# Side chains at the interface of a MerR minibinder

The target was the regulatory protein MerR from Cyanophyceae.

Target sequence: MFKIGDFFKLSRVSIKALHLYDRMGLLKPIQVDQFTSYRYYCASQLPRLNRILALKDLGFSLLKFNS

Starting minibinder: NSEEDDEEEYERVAREYPHEYRVAERYAEPLASTAKGFRDGNVSIASLARMVRSVYRAIAEGASEEIAQDLIAGVLVAELGDDAISIMRQIQAQ

Predicted structure:
Amino acid sequence: MFKIGDFFKLSRVSIKALHLYDRMGLLKPIQVDQFTSYRYYCASQLPRLNRILALKDLGFSLLKFNS
Amino acid sequence: NSEEDDEEEYERVAREYPHEYRVAERYAEPLASTAKGFRDGNVSIASLARMVRSVYRAIAEGASEEIAQDLIAGVLVAELGDDAISIMRQIQAQ
């Protein structure tokens, strides 16, 4: 398991994006410690985040506002 | 202590920027529904492309380009899975 800071560094996805995905139900911490409120993630969640990053690198640099 | 700083930043973002998250989250459901419709054969690629561009513009203006990119990428990956990248290329060709 990884804390949010460790997971953010491993995934290359910002803390803001992790917060957004938690709020939207797209990617949630697997555990929130009842005492510290720290958020934990697991390595099995990295493939989805890596696909999100790949899409960001490809797609939005090519989106044109010409329509 | 970088770990405590990261948790504090998470909480600060949640508390200090509720409008920006509200703007982005408004578009999650319409975008997801359109992507599902495309996957199911009920929505054309042209209509999905128009929805993606409209959502991008609205969130970029109401929040930021980074949030727009994160929301759209997250929703499209969640709904389209392994096909998300190839479909984004199709959207861009529209």
């Amino acid at each position: 398991m990884f804390k949010i800071g460790d997971f953010f560094k491993l995934s290359r996805v910002s803390i803001k994006a992790l917060h957004l995905y938690d709020r939207m139900g797209l990617l949630k911490p697997i555990q929130v410690d009842q005492f510290t409120s720290y958020r934990y993630y697991c390595a099995s969640q990295l493939p989805r985040l890596n696909r999100i990053l790949a899409l960001k690198d490809l797609g939005f640099s090519l989106l044109k506002f010409n329509s | 202590n970088s770990e405590e700083d990261d948790e504090e930043e998470y909480e600060r973002v949640a508390r200090e920027y509720p409008h920006e998250y509200r703007v982005a989250e408004r578009y999650a459901e319409p975008l997801a529904s359109t992507a599902k419709g495309f996957r199911d054969g009920n929505v054309s690629i042209a209509s999905l492309a128009r929805m993606v561009r409209s959502v991008y513009r609205a969130i970029a203006e109401g929040a930021s380009e980074e949030i727009a990119q994160d929301l759209i990428a997250g929703v499209l990956v969640a709904e389209l899975g392994d096909d998300a990248i190839s479909i984004m290329r199709q959207i861009q060709a529209q």

All structures and binding effects described here were computed, and none was measured.

## Helix 1 and helix 5

Given E4D, the first step, the model expected essentially unaltered binding. Glu4, in binder helix 1, only grazed target Tyr38, whereas the shorter Asp4 hydrogen-bonded to it. An exposed hydrogen bond often just replaces one to water, which may explain the lack of benefit. The starting design was retained.

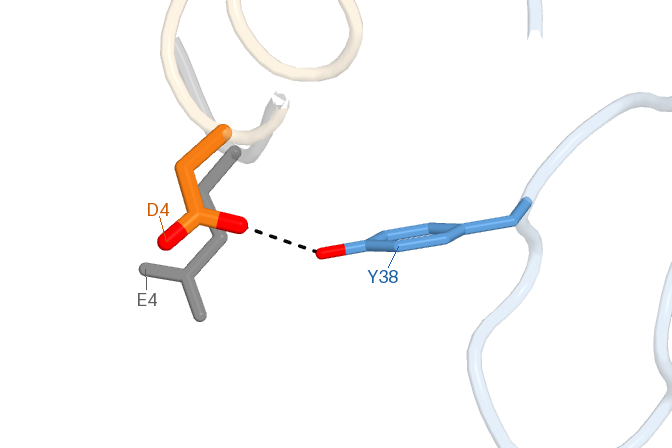
E4D beside target Tyr38, with the old side chain in gray, the new one in orange and the target residue in blue. These views use one predicted model apiece and draw its polar contacts as dashes; the text follows the consensus of the predictions, so the two can differ.

Binding was next evaluated for D6Y/Y10N, which neither helped nor hurt in the prediction and was set aside. Binder Tyr6 kept the aspartate's contacts with target Gly5 and Ile15 and also reached Phe8 and Lys9. Binder Tyr10 had lain against target Ile4, Ile15, His19 and Arg39 and hydrogen-bonded to Asp22. Asn10 packed only against Ile4, bonding instead to His19 and the Ser37 backbone. A ring gained at one position may have offset a ring lost at the other.

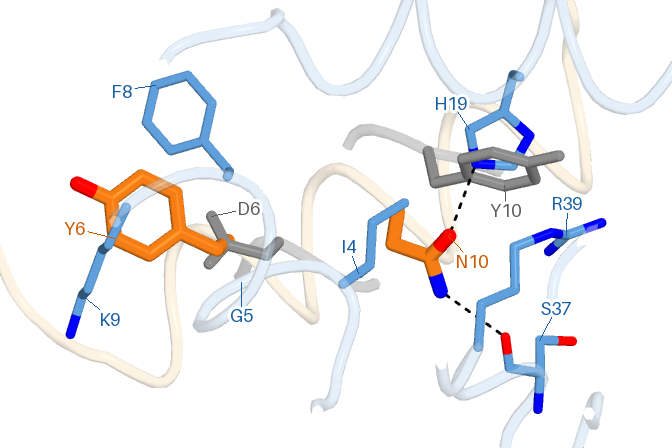
D6Y/Y10N among target Ile4, Gly5, Phe8, Lys9, His19, Ser37 and Arg39.

The I85E/Q92M variant's predicted engagement with the target remained steady. In binder helix 5, Glu85 rested against target Ala54 and Leu55, which Ile85 had only brushed. Met92 lost the glutamine's hydrogen bond to the target Gly59 backbone and lay against Leu58 and Leu62. This exchange of a polar bond for packing offered no evident advantage, and neither substitution was kept.

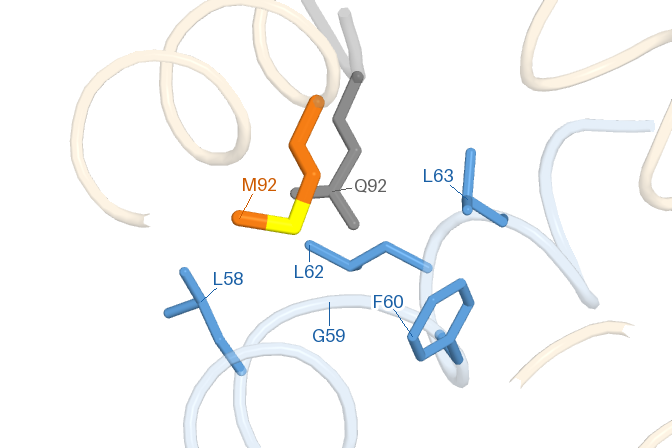
Q92M near target Leu58, Gly59, Phe60, Leu62 and Leu63.

By the model's reckoning, the D6T variant was a stronger binder than the start, and it became the best design so far. Binder Thr6 added target Ile4 to the existing contacts with Gly5 and Ile15. Nearby, binder Glu3 traded its salt bridge with target Lys3 for hydrogen bonds to the backbone of Ile4 and Gly5. Threonine, uncharged and bearing a methyl group, probably suited this nonpolar patch better than a carboxylate, which is costly to strip of water.

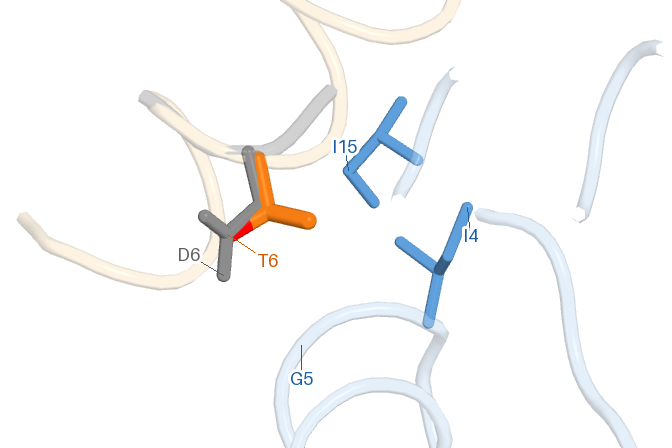
D6T with target Ile4, Gly5 and Ile15.

## Helix 1 and the adjoining loop

With E4D/Y17H added to the Thr6 design, the binder was predicted to hold the target as before, and the pair was dropped. Asp4 again hydrogen-bonded to target Tyr38. In the binder's loop, Tyr17 had leaned on target His19 and Arg23. The smaller His17 kept only Arg23 but gained a hydrogen bond to it, perhaps an even trade.

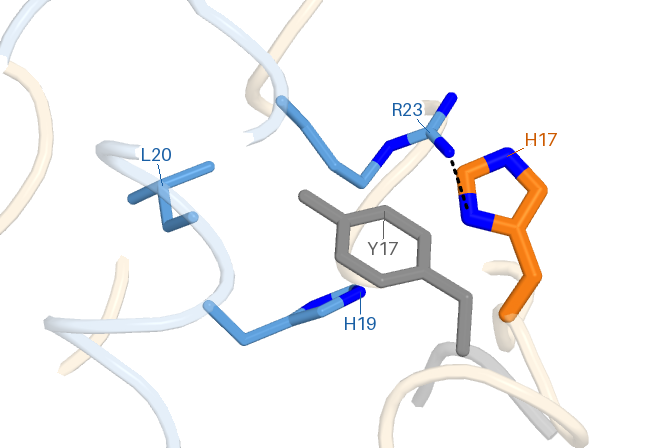
Y17H, from the E4D/Y17H variant, near target His19, Leu20 and Arg23.

Y17H alone was expected to come out level with the best design so far, and it was not adopted. This time His17 gave up the tyrosine's contacts without finding a lasting partner. In possible compensation, binder Glu20 formed a salt bridge with target Lys16, while binder Tyr21 bonded to the Lys16 backbone and settled against target His19.

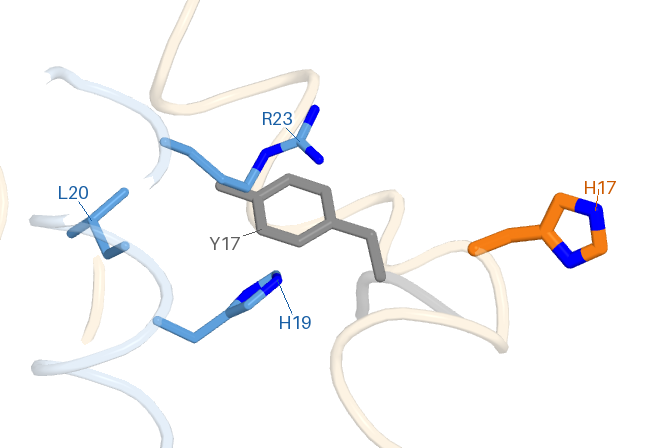
Y17H alone, with target His19, Leu20 and Arg23.

Given A14G/Y17H, the model expected improved binding, and both substitutions were carried forward. Binder His17 now rested on target Lys16, and binder Glu20 and Tyr21 gained the same contacts as in the previous step. Comparison with Y17H alone showed that A14G made the difference, at least alongside histidine. Yet Gly14, like the alanine, only skimmed target His19. Removing a methyl group may have let the neighboring loop settle differently, although the contacts did not establish this.

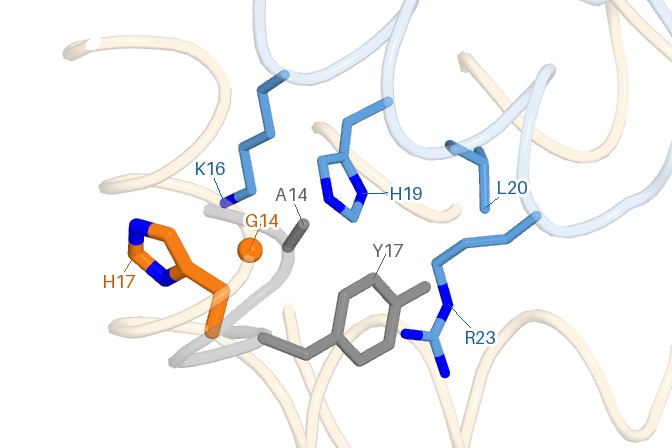
A14G/Y17H with target Lys16, His19, Leu20 and Arg23.

## Around target Met24 and Tyr38

Binding was evaluated for A28L, which hurt it severely in the prediction and was rejected. Ala28, in binder helix 2, had made only glancing contact with target Met24. The leucine variant could not be placed reliably on the target, so there were no trustworthy new contacts to explain the loss.

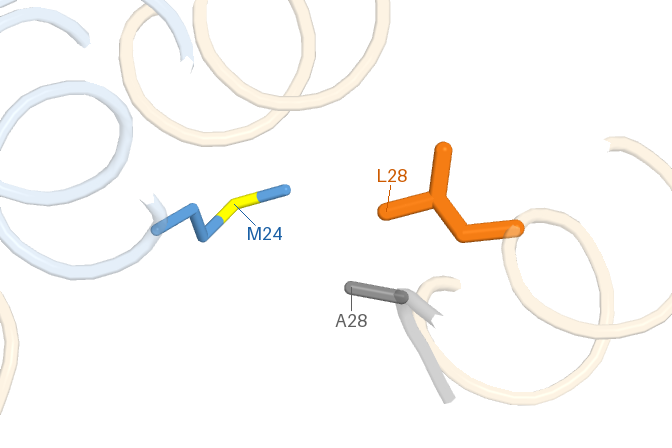
A28L near target Met24, with the variant laid onto the earlier design's pose.

When E4D was tried on the design carrying Gly14 and His17, modelled engagement remained steady. Binder Asp4 both hydrogen-bonded to and packed against target Tyr38, while binder Asp70 lost contact with target Ala17. Closer contact with Tyr38 again seemed to count for little, and Glu4 stayed.

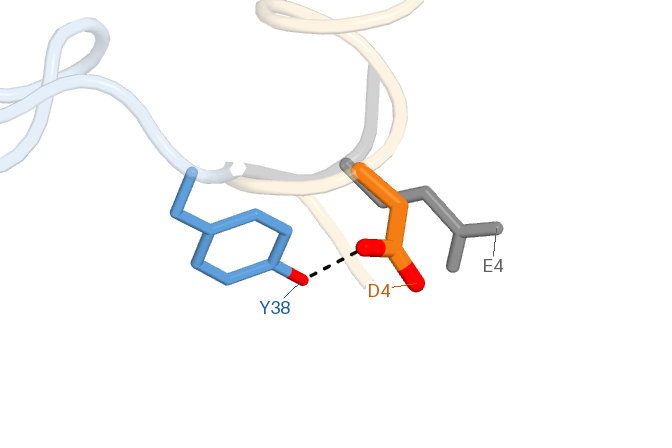
E4D and target Tyr38.

By the model's reckoning, A28L/G62A bound more strongly than the best design so far, which it replaced. Binder Leu28 and Glu25 now packed against target Met24, and binder Val75 reached target Leu26. Leucine is a natural partner for a flexible, nonpolar methionine, but it had fared badly alone in the same background, so the difference lay in G62A. Neither glycine nor alanine at that helix 3 position held any persistent contact with the target. Alanine favors helices and may have steadied the fold enough to accommodate leucine. G62A was never tried alone, leaving leucine's own contribution uncertain.

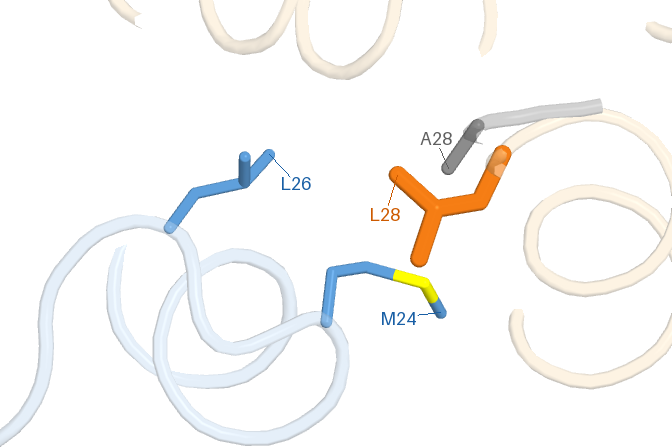
A28L, from the A28L/G62A variant, with target Met24 and Leu26.

## Helix 1 and the face formed by helices 4 and 5

Once Y10Q/Q69M was introduced, the binder was predicted to hold the target far more loosely, and the pair was discarded. Binder Gln10 lost the tyrosine's broad packing and its bond to target Asp22, merely brushing Ile15 and His19. Binder Glu3 also lost its bonds to the target backbone. In helix 4, Gln69 had touched only target Phe60, whereas Met69 added Lys56, Gly59 and Leu63. Loosening of helix 1 was a plausible cause, though the two substitutions were not separated.

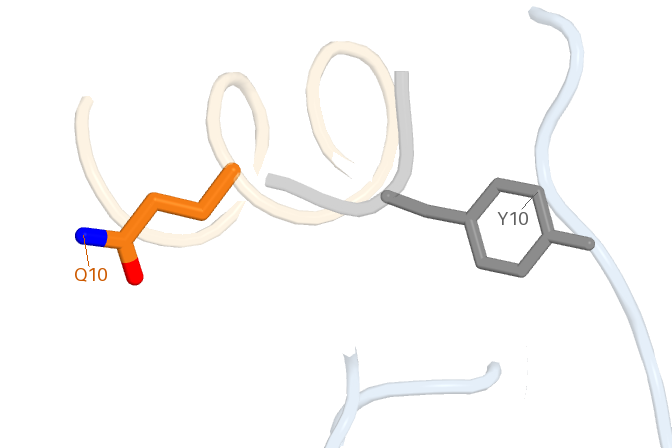
Y10Q, with the old binder laid onto the new pose and no target residue close enough to draw.

S2E/E4F was expected to finish level with the best design so far and was not kept. Binder Ser2 had lacked a stable partner, while Glu2 formed a salt bridge with target Lys9. Binder Phe4 scarcely reached target Tyr38, much like the glutamate before it. Helix ends are often mobile and well hydrated, so a charge pair there was probably worth little.

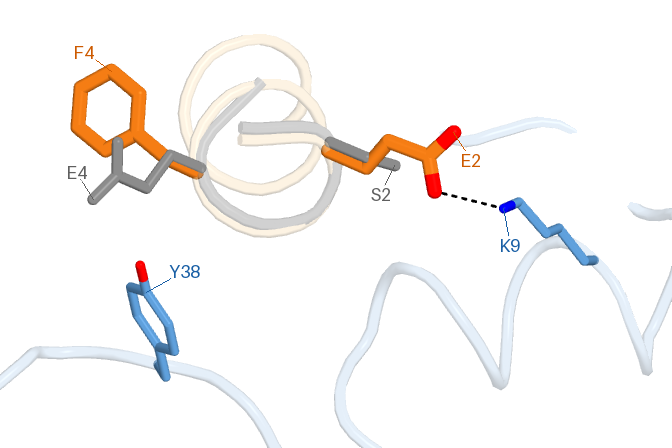
S2E/E4F with target Lys9 and Tyr38.

Given G81L, the model expected greatly diminished binding, so the glycine stayed. In the loop between binder helices 4 and 5, Leu81 pressed against target Arg51, which Gly81 had hardly touched. Far away, however, binder His17 and Glu20 lost target Lys16, and binder Glu3 came near the like-charged target Asp6. Glycine permits turns that are difficult for leucine, so the substitution may have strained the loop and disturbed how the whole binder sat.

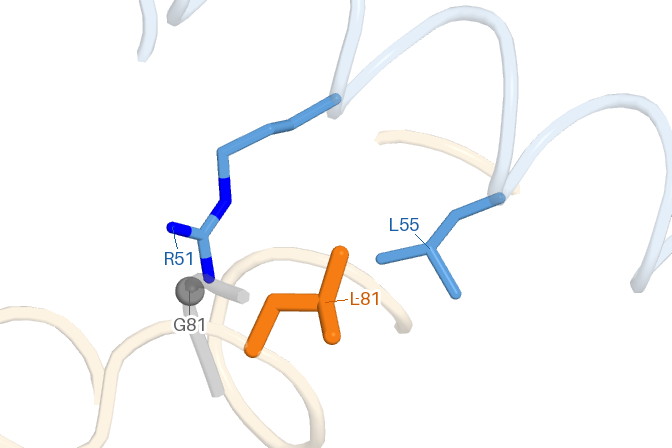
G81L beside target Arg51 and Leu55.

The I72A variant's computed engagement stayed about the same, and Ile72 was retained. Alanine at this helix 4 position still touched target Phe60, and neighboring binder Ala73 gained contact with that ring. The bulk of isoleucine therefore appeared dispensable, perhaps because adjacent residues shared the packing.

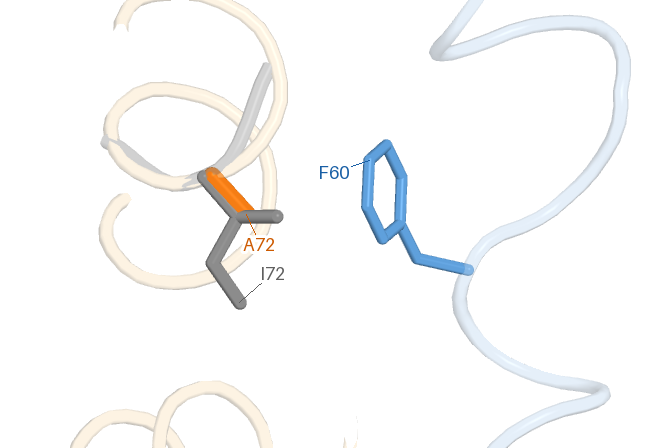
I72A against target Phe60.

By the model's reckoning, H17D/Q69Y was a far weaker binder than the best design so far, and it was rejected. Binder Asp17 exchanged the histidine's contact with target Lys16 for a salt bridge to Arg23. Binder Tyr69 spread beyond target Phe60 to Lys56, Gly59 and Leu63 and bonded to the backbone of Phe60 and Lys64. The binder also shifted on the target, and its Glu3 lost hold of target Lys3, Ile4 and Gly5. Either substitution could have bought local contacts at the expense of the overall fit.

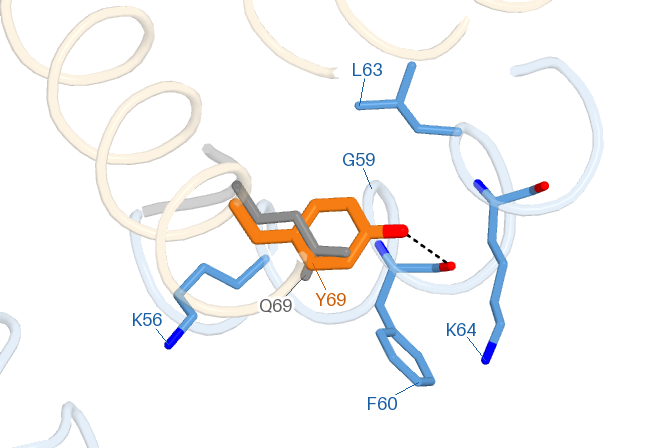
Q69Y among target Lys56, Gly59, Phe60, Leu63 and Lys64.

With Y10S/Q92M in place, the binder was predicted to bind much more loosely, and neither substitution was kept. Binder Ser10 touched target Ile15 and hydrogen-bonded to His19, but lost Ile4, Asp22 and Arg39. Binder Glu3 again lost its backbone bonds, and Met92 gave up the bond to target Gly59. Because Q92M had been tolerated alongside I85E, Y10S was the likelier cause. The earlier tolerance of Asn10 may have depended on the accompanying Tyr6.

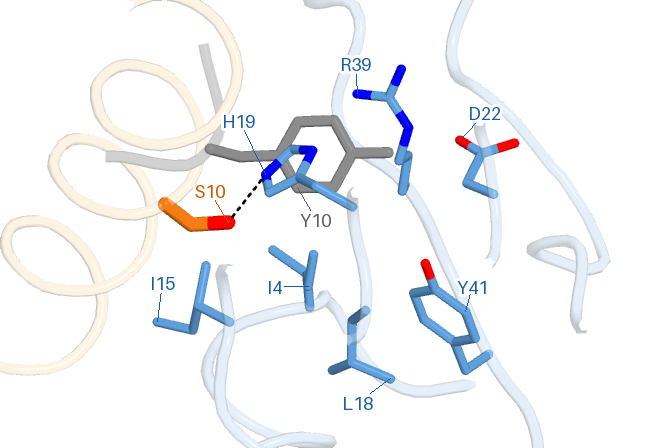
Y10S with target Ile4, Ile15, Leu18, His19, Asp22, Arg39 and Tyr41.

## The whole interface

The best design overall carried D6T/A14G/Y17H/A28L/G62A. Its predicted binding was far better than that of the start, and its interface was modelled with confidence.

Final sequence: NSEEDTEEEYERVGREHPHEYRVAERYLEPLASTAKGFRDGNVSIASLARMVRSVYRAIAEAASEEIAQDLIAGVLVAELGDDAISIMRQIQAQ

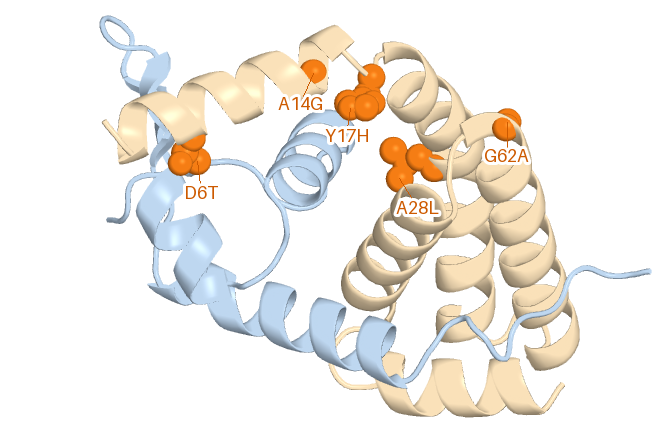
The final complex, with the target in pale blue, the binder in pale orange and side chains that differ from the start as orange spheres.

On binder helix 1, the predictions favored a small, uncharged threonine at position 6 and a tyrosine at 10, together covering target Ile4 and Ile15. Around them, binder Glu3 bonded to the target backbone, and Glu7 and Glu11 paired with target Arg39. Further acidic residues at binder positions 20, 25, 70 and 82 met target Lys16, Arg23, Lys56 and Arg51, respectively. Nonpolar side chains at binder positions 72, 73, 76, 77, 85 and 88 covered the target's Ile52, Leu55 and Phe60 surface, although most of these acidic and nonpolar positions were never varied.

The predictions also favored two combinations in the binder: Gly14 with His17, and Leu28, facing target Met24, with Ala62. They argued against Leu28 without Ala62 and against leucine in place of Gly81. Less certainly, since these changes came in pairs, they disfavored shrinking Tyr10 without a compensating ring nearby, enlarging Gln69 or placing aspartate at 17. Extra local contacts brought no predicted benefit when helix 1 lost its grip on the target.